# Side-chain replacements in a minibinder against a bacterial cupin

A phenylalanine on a strand near the target's N terminus offers a binder both an aromatic ring to pack against and a backbone to pair with. The target is a bacterial Cupin 2 conserved barrel domain-containing protein, and its partner is an 86-residue minibinder. All structures and binding outcomes here are computational estimates, and none has been measured.

Target sequence: MKEIEFIQTARQTIAIIIRASYSPRETTFISPNTHEQQVGFVVYPAQGYIQAHKHVPIERHIKSTSETLVVRKGRAEALLYDDNQELIAERILELGDILVLVSGGHGFRMLEDTVLLEIKQGPYTSLAEKEHFQ

Starting binder: SLTFEITITDAQEEIARKAAAEYFKEHPDVKLEVSFEEEDGEKRVVINIGGDSTFNEAFAFVDFIIERIYKEDPNAKNIIVNFNDR

A model of the two together, with the target as the first chain:
């Protein structure tokens, strides 16, 4: 079974799909360093320890509104589009699946009563951040 | 070990092979292990990440191959790219 899929066009990554079954045996990062959202798995055995630390504030310039969705309940069909608004992929997301939206456009069709956890670039601006095309 | 796999058609194989050769000519210090494999009639470009190579080096190669396939095969669409942990 293919557990991680990159939805890729000639010019960009549209999305990364991480299936709920993916459980790497060691710490693994799966995002290219050019992506504005870093995605990885931190893996430790029982009794493992991460030393207490804090993150030093760093100013970053971010232009995209990347987001990550986790299926908490139900089933949804993700519709993924390139920058020309052409449908390039349709993928069913099941419980525990993760969708990282990097670029392009997207839409969803809920196949059941569905709950998606959304982790999205902030802060909230109240500005119109969406452009609809269908 | 970690791999990228690009699923390609018969028509795309020569494009991918030429693109791979060009990439390594232009980046002689990159040490990616790349193989062209076929299983059950399905052709793939397989890029192994390990030893002296990194995820980002492998991804740059994948991106280059994908771009060349789209540029040179007018029928290219929906090219499948998977990342595997073997």
């Amino acid at each position: 079974m293919k557990e991680i899929e990159f939805i890729q066009t000639a010019r960009q990554t549209i999305a990364i799909i991480i299936r709920a079954s993916y459980s790497p045996r060691e710490t693994t990062f799966i995002s290219p360093n050019t992506h504005e959202q870093q995605v990885g798995f931190v893996v430790y055995p029982a009794q493992g320890y991460i030393q207490a630390h804090k993150h030093v504030p760093i100013e970053r310039h971010i232009k995209s509104t990347s987001e990550t969705l986790v299926v908490r309940k139900g089933r949804a069909e993700a519709l993924l589009y390139d920058d020309n608004q052409e449908l390039i992929a349709e993928r069913i997301l099941e419980l525990g699946d993760i969708l990282v939206l990097v670029s392009g456009g997207h839409g969803f069709r809920m196949l059941e009563d569905t709950v998606l956890l959304e982790i999205k670039q902030g802060p909230y601006t109240s500005l119109a951040e969406k452009e609809h095309f269908q | 070990s970690l791999t990228f796999e690009i699923t390609i058609t018969d028509a795309q194989e020569e494009i991918a092979r030429k693109a791979a050769a060009e990439y390594f000519k232009e980046h002689p210090d990159v040490k990616l292990e790349v193989s062209f494999e076929e299983e059950d009639g399905e052709k793939r470009v397989v890029i192994n990440i390990g030893g002296d190579s990194t995820f980002n080096e492998a991804f740059a190669f994948v991106d280059f191959i994908i771009e060349r396939i789209y540029k040179e095969d007018p029928n290219a669409k929906n090219i499948i790219v998977n990342f595997n942990d073997r």

Each mutant is made from, and compared with, the template, meaning the best design so far. Residues belong to the binder unless marked as the target's.

## p.Val81Arg + p.Asp85Glu

On strand 4, Val81 packs against target Phe6 and pairs with its backbone, while Asp85 grazes target Tyr22, Pro24 and Arg25. What do arginine and glutamate do here?

Prediction: The mutant ranks far lower, with no reliable docked arrangement. A long, charged arginine probably disrupts packing at the strand pairing, although the two replacements are not separated.

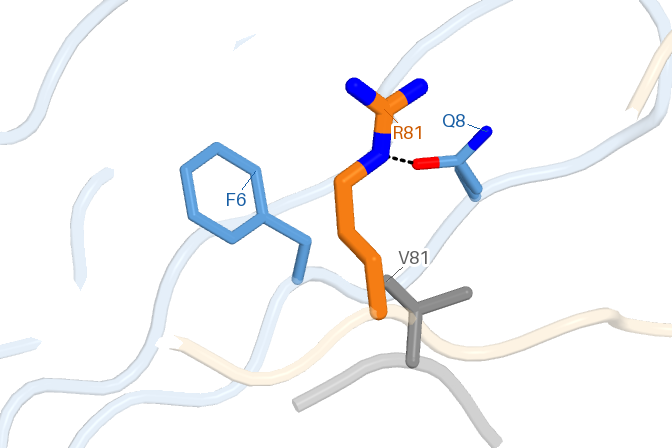
Close-up of p.Val81Arg with target Phe6 and Gln8, showing the old side chain in gray, the new one in orange and target residues in blue. Only one of the repeated predictions is pictured each time, with dashes for its possible hydrogen bonds; a bond that most other predictions lack is treated as absent in the text.

## p.Val62Met

Val62, on helix 2, has no consistent contact with the target. Does methionine change anything?

Prediction: Predicted binding is stronger, and this mutant becomes the template. Met62 rests against target Gln8, suggesting that its longer, flexible side chain spans a gap that valine cannot.

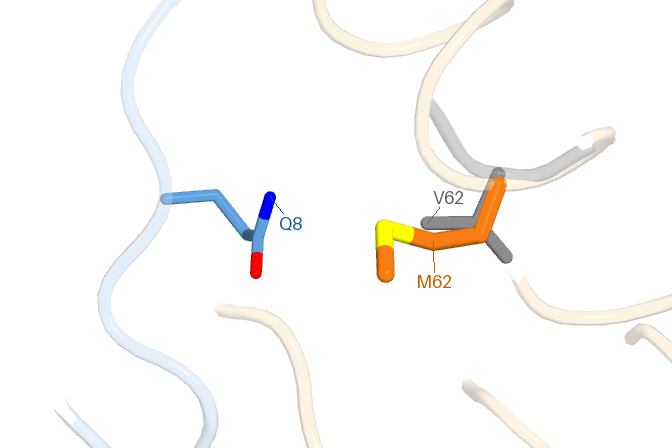
The p.Val62Met replacement beside target Gln8.

## p.Val81His

Val81 pairs with the backbone of target Phe6 and now packs against both target Phe6 and Gln8. How does histidine compare?

Prediction: It ranks far lower, and the binder cannot be placed with confidence. As with arginine, a larger polar group seems a poor substitute for compact, strand-favoring valine.

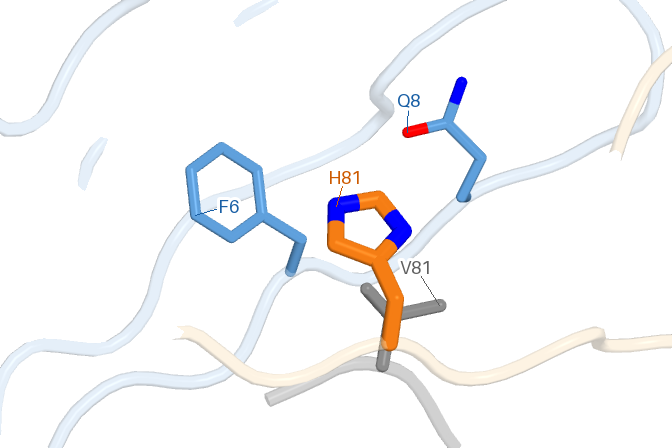
The p.Val81His replacement with target Phe6 and Gln8.

## p.Glu5Tyr + p.Phe55Thr + p.Glu67Trp + p.Asn84Val

Glu5 on strand 1 forms a salt bridge with target Lys2, and Asn84 on strand 4 brushes target Met1 and Lys2. On helix 2, Phe55 covers target Ile30, Ser31 and Pro32, and Glu67 meets target Ala10. What follows from replacing all four?

Prediction: Modelled binding is much weaker, and no convincing complex emerges. Removing the Phe55 ring from the target loop is a plausible cause, but the other replacements may contribute.

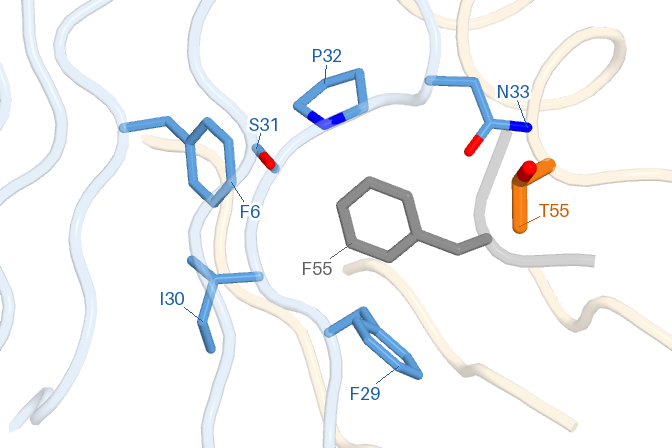
The p.Phe55Thr replacement near target Phe6, Ile30, Ser31 and Pro32.

## p.Glu67Trp

Glu67 lies against target Ala10. What does tryptophan do on its own?

Prediction: The mutant ranks higher and is carried forward. Trp67 packs against target Arg11, plausibly because a broad indole ring suits arginine's long, flat-ended side chain. This replacement alone therefore cannot explain the preceding drop.

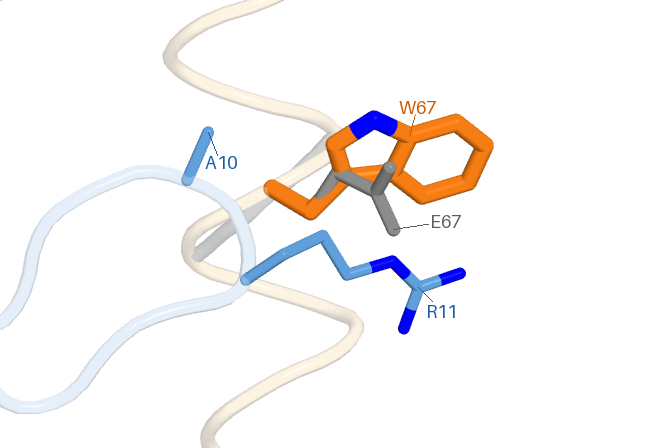
The p.Glu67Trp replacement beside target Ala10 and Arg11.

## p.Phe59Ser

Phe59, on helix 2, contacts target Phe6 and Pro32. What happens with serine?

Prediction: Computed binding is far weaker, with no dependable placement. Small, polar serine probably leaves the hydrophobic space between those target rings unfilled.

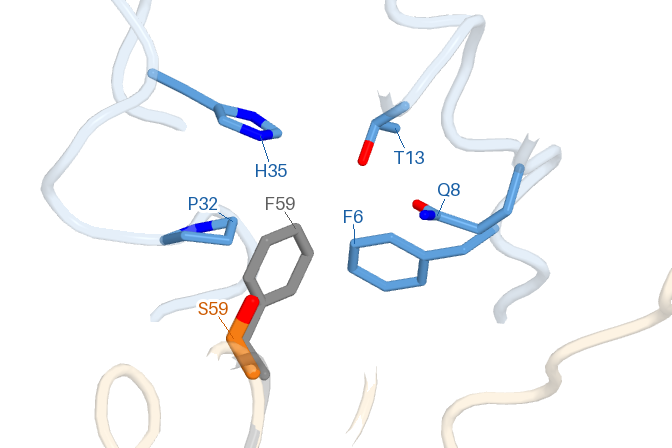
The p.Phe59Ser replacement among target Phe6, Gln8, Thr13, Pro32 and His35.

## p.Leu2Lys + p.Asp63Gln

Leu2 on strand 1 touches target Thr28, and Asp63 on helix 2 now forms a salt bridge with target Arg11. How do lysine and glutamine fare?

Prediction: The pair ranks higher, and both enter the template. Binder Lys2 still touches target Thr28 and adds a salt bridge to target Glu26, while Gln63 only skims target Gln8 and the adjoining loop. Elsewhere, Asp85 gains packing and a hydrogen bond with target Tyr22, and Arg86 approaches the like-charged target Lys2. The new polar contacts may outweigh the lost bridge, though neither replacement can be credited alone.

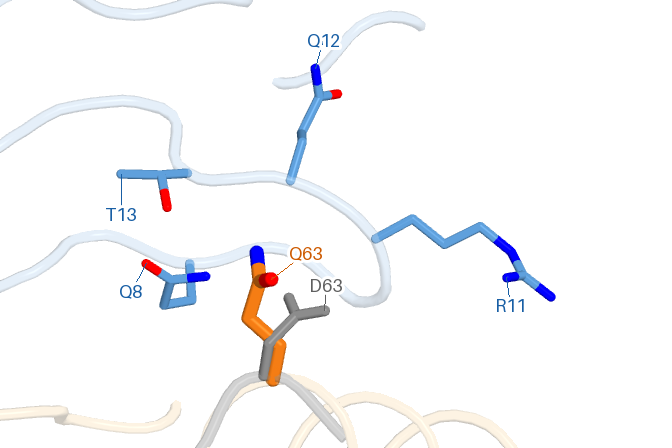
The p.Asp63Gln replacement with target Gln8, Arg11, Gln12 and Thr13.

## p.Ile66Trp

Ile66, on helix 2, makes only glancing contact with target Gln8, Thr9 and Ala10. What does a larger side chain bring?

Prediction: The design ranks far lower. Trp66 packs against target Gln8 and Thr9 and hydrogen-bonds to the backbone of target Ala10, but Tyr70 loses contact with target Thr9. Crowding is possible, although the contacts do not explain so large a fall.

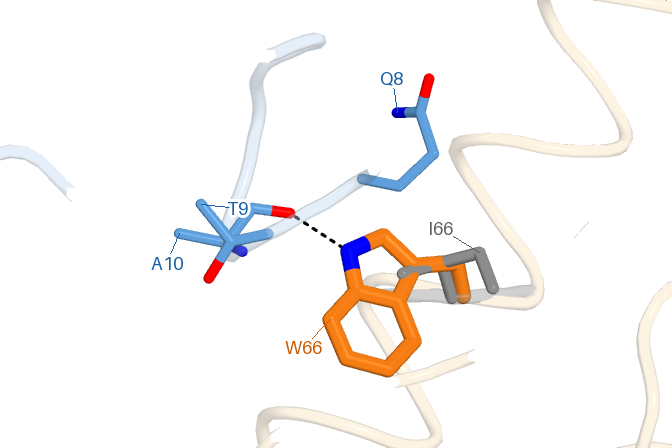
The p.Ile66Trp replacement beside target Gln8, Thr9 and Ala10.

## p.Trp67Glu

Trp67 rests on target Ala10 and Arg11. What if glutamate returns?

Prediction: The ranking is essentially unchanged, and the template keeps tryptophan. Glu67 hardly reaches target Ala10. Tryptophan's earlier advantage may depend on its surroundings, which now include Gln63.

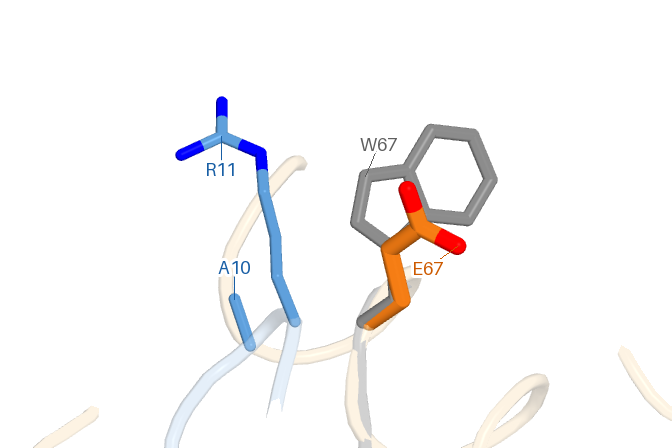
The p.Trp67Glu replacement with target Ala10 and Arg11.

## p.Trp67Asp + p.Asn82Phe

Trp67 contacts target Ala10 and Arg11, while Asn82 on strand 4 touches target Lys2. What comes of removing one aromatic side chain and adding another?

Prediction: Predicted binding stays about level, and neither replacement is kept. Asp67 makes little contact, Phe82 spreads over target Lys2, Ile4 and Glu5, and Gln63 hydrogen-bonds to target Gln8 and the backbone of target Thr9. Gains and losses may cancel, or both may be small.

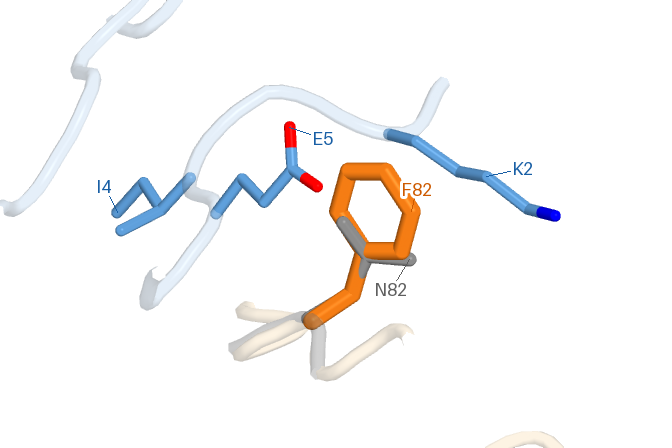
The p.Asn82Phe replacement near target Lys2, Ile4 and Glu5.

## p.Glu5Arg + p.Phe55Ile + p.Phe83Trp + p.Asp85Ile

Glu5 bridges to target Lys2, Phe55 covers target Ile30 through Pro32, and Asp85 hydrogen-bonds to target Tyr22. Phe83, on strand 4, pairs with the backbone of target Ile4 and packs among target Ile4, Phe6 and Ile30. How does the combined mutant rank?

Prediction: It falls far below the template, with no trustworthy bound structure. Tryptophan may overfill the space at position 83, but the charge reversal, the missing Phe55 ring or the loss of aspartate's hydrogen bond could also be responsible.

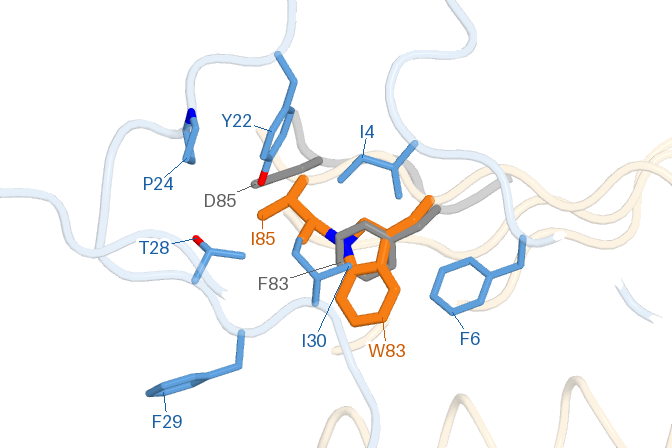
The p.Phe83Trp + p.Asp85Ile replacements near target Ile4, Phe6, Tyr22 and Ile30.

## p.Ile66His + p.Trp67Tyr + p.Asn82Gln + p.Asp85Tyr

Ile66 skims target Gln8 through Ala10, Trp67 meets target Ala10 and Arg11, Asn82 touches target Lys2, and Asp85 bonds to target Tyr22. What is the effect of changing them together?

Prediction: Expected binding is much weaker. His66 contacts target Gln8 and Thr9, Tyr67 retains target Arg11, and Gln82 retains target Lys2. Tyr85 hydrogen-bonds to target Glu26 and lies against target Thr28, both of which binder Lys2 loses. That displacement, along with Tyr70 leaving target Thr9, may outweigh new salt bridges from Lys77 to target Asp82 and Glu86.

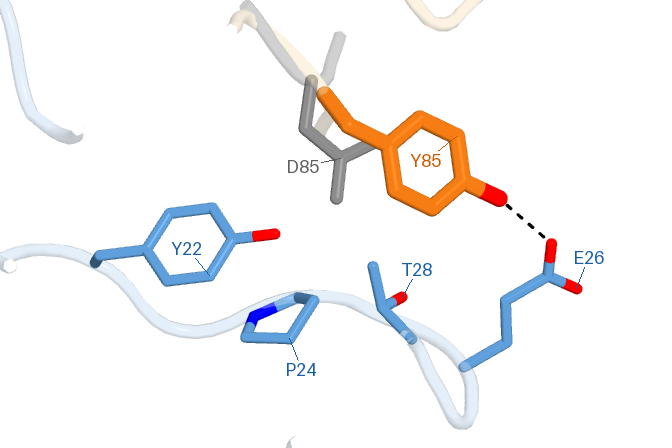
The p.Asp85Tyr replacement with target Tyr22, Pro24, Glu26 and Thr28.

## p.Ile80Lys

Ile80, on strand 4, scarcely reaches target Glu5. Does a positive charge matter here?

Prediction: The mutant ranks about the same, so the template stands. Lys80 sits near the like-charged target Arg91, apparently at little cost, perhaps because lysine is flexible enough to stay solvated.

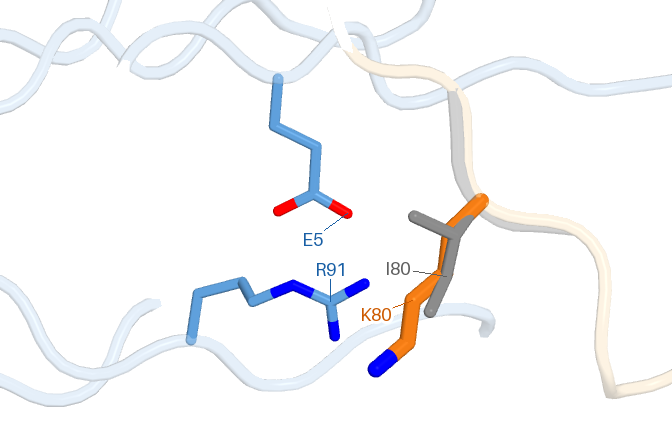
The p.Ile80Lys replacement with target Glu5 and Arg91.

## p.Asn56Asp + p.Phe59Asp + p.Ile66Leu + p.Asp85Ser

Asn56 on helix 2 hydrogen-bonds to the backbone of target Asn33, and Phe59 contacts target Phe6 and Pro32. Ile66 brushes target Gln8 through Ala10, and Asp85 bonds to target Tyr22. Where does this combination land?

Prediction: It ranks far lower and yields no credible docking. A charge in the hydrophobic site of Phe59 is a likely cause, consistent with the serine result. Asp56 also lacks asparagine's hydrogen-bond donor, though neither effect is isolated.

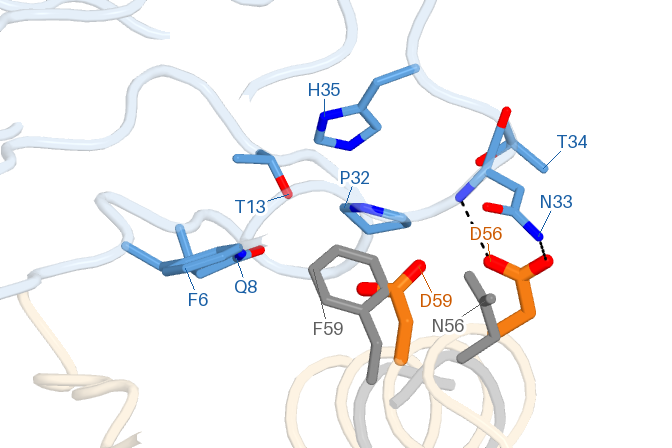
The p.Asn56Asp + p.Phe59Asp replacements near target Phe6, Pro32, Asn33 and His35.

## p.Arg44Lys

Arg44, on strand 3, lies close to the positive charge of target Lys2. Is lysine any different?

Prediction: Modelled binding is comparable, and the template is retained. Lys44 leaves the same like charges side by side, which may be why little changes.

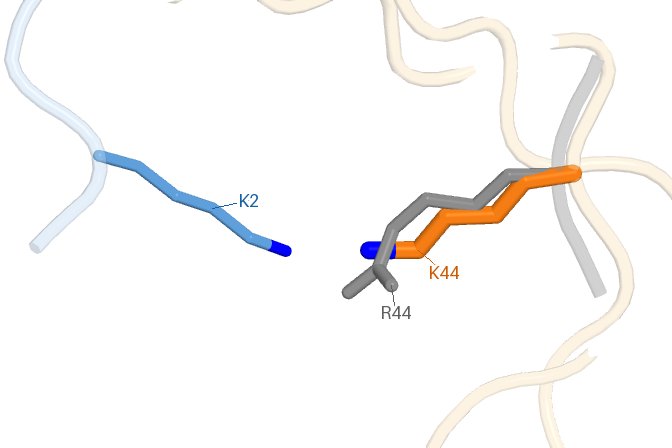
The p.Arg44Lys replacement beside target Lys2.

## p.Arg44Val + p.Ile80Lys + p.Asn82Phe + p.Asn84Ile

Arg44 is near target Lys2, which Asn82 touches. Ile80 grazes target Glu5, and Asn84 has no lasting contact. What happens when these strand positions change together?

Prediction: Predicted binding is stronger, and all four replacements join the template. Phe82 packs against target Lys2 and Glu5, Ile84 also meets target Lys2, and Lys80 sits near target Arg91. Val44 makes no regular contact, and Arg86 no longer lies near target Lys2. Less repulsion and more nonpolar packing around that lysine probably help. Since Lys80 and Phe82 appeared earlier without a gain, Val44, Ile84 or the combination may be responsible.

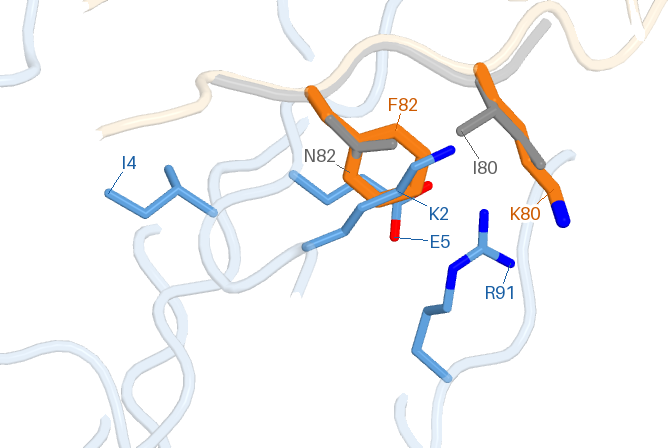
The p.Asn82Phe + p.Ile80Lys replacements with target Lys2, Ile4, Glu5 and Arg91.

## p.Phe59Tyr

Phe59 still lies against target Phe6 and Pro32. What does adding a hydroxyl do?

Prediction: The rank hardly moves, and phenylalanine stays. Tyr59 preserves the packing and adds hydrogen bonds to target Thr13 and His35, which may only repay the cost of taking the hydroxyl out of water.

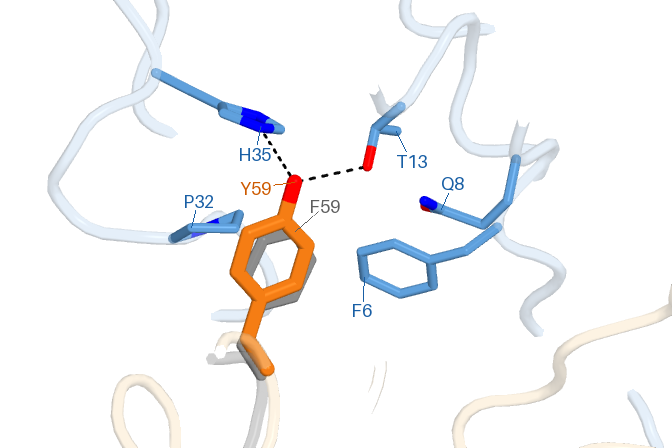
The p.Phe59Tyr replacement among target Phe6, Thr13, Pro32 and His35.

## p.Phe59Leu + p.Asp85Trp

Phe59 contacts target Phe6 and Pro32, and Asp85 hydrogen-bonds to target Tyr22. How do leucine and tryptophan compare?

Prediction: Computed binding is much weaker. Leu59 keeps the same partners, but Trp85 lies across target Pro24, Arg25, Glu26 and Thr28, and binder Lys2 loses target Glu26 and Thr28. Phe55 also trades target Ser31 for target Phe6. As with Tyr85, a bulky ring seems to displace binder Lys2, though leucine may share the blame.

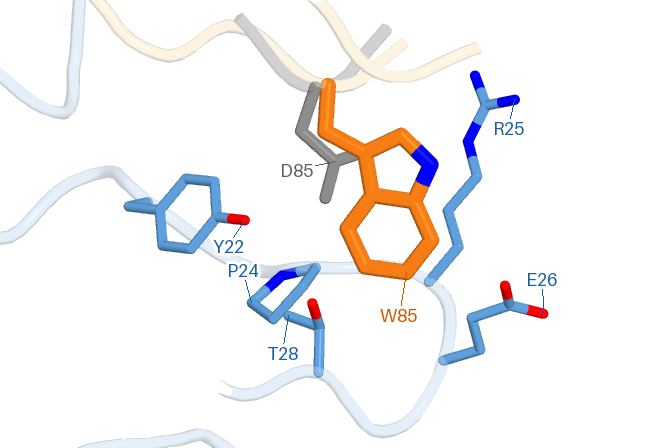
The p.Asp85Trp replacement near target Tyr22, Pro24, Arg25, Glu26 and Thr28.

## p.Phe59Ile + p.Lys80Asn

Phe59 sits against target Phe6 and Pro32, and Lys80 is near target Arg91. What do isoleucine and asparagine change?

Prediction: The mutant ranks lower and is set aside. Ile59 touches the same target residues, and Asn80 lightly brushes target Glu5 and Arg91. Packing is lost between binder Lys2 and target Thr28, Phe55 and target Ser31, and Trp67 and target Arg11. Position 80 tolerated change before, so losing the flat ring at 59 is the likelier cause.

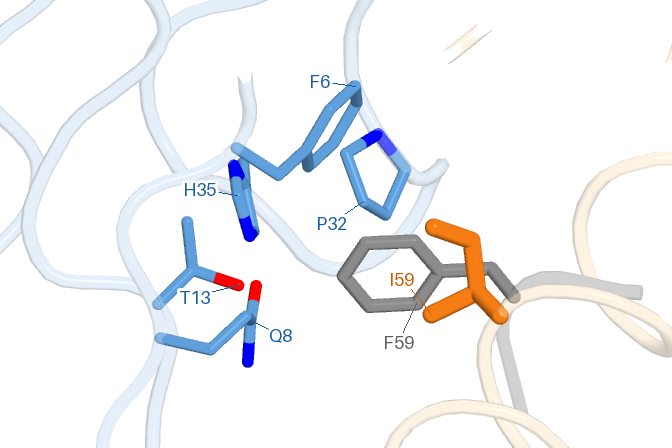
The p.Phe59Ile replacement among target Phe6, Gln8, Thr13, Pro32 and His35.

## The final design and what the target favors

The best design overall carries p.Leu2Lys + p.Arg44Val + p.Val62Met + p.Asp63Gln + p.Glu67Trp + p.Ile80Lys + p.Asn82Phe + p.Asn84Ile. It ranks far higher than the start, and its interface is predicted with confidence.

Final binder: SKTFEITITDAQEEIARKAAAEYFKEHPDVKLEVSFEEEDGEKVVVINIGGDSTFNEAFAFMQFIIWRIYKEDPNAKNIKVFFIDR

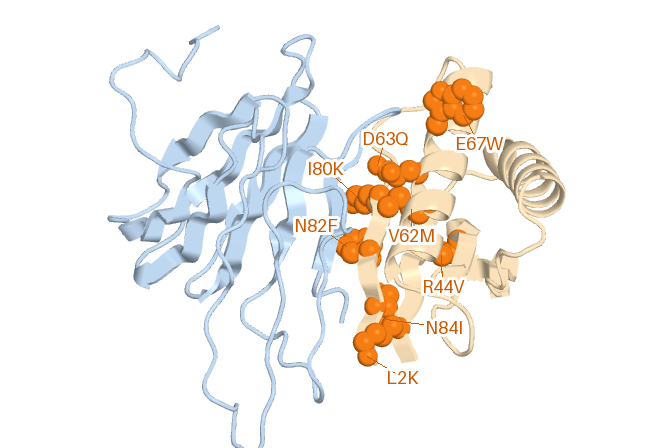
The final complex, with the target in pale blue, the binder in pale orange and side chains that differ from the start as orange spheres.

The predictions favor a hydrophobic core around target Phe6. Strand 4 pairs with the target backbone through compact Val81 and aromatic Phe83, while Phe4 adds packing from strand 1. Helix 2 supplies phenylalanine or tyrosine at 59, with Phe55 and Asn56 against the target loop from Ile30 to Asn33. The evidence is clearest for positions 59 and 81, which were changed singly.

Around this core, the predictions favor methionine at 62 reaching target Gln8, lysine at 2 pairing with target Glu26, aspartate at 85 bonding to target Tyr22, and nonpolar side chains around target Lys2. Tryptophan at 67 helps in one setting but is dispensable in another, and position 80 is tolerant.

They disfavor large polar residues at 81, loss of the ring at 59 and tryptophan at 66. Combined mutants also argue, less directly, against bulky aromatics at 85 and smaller residues at 55. Extra contacts at the rim appear to be a poor trade when they displace a neighbor's.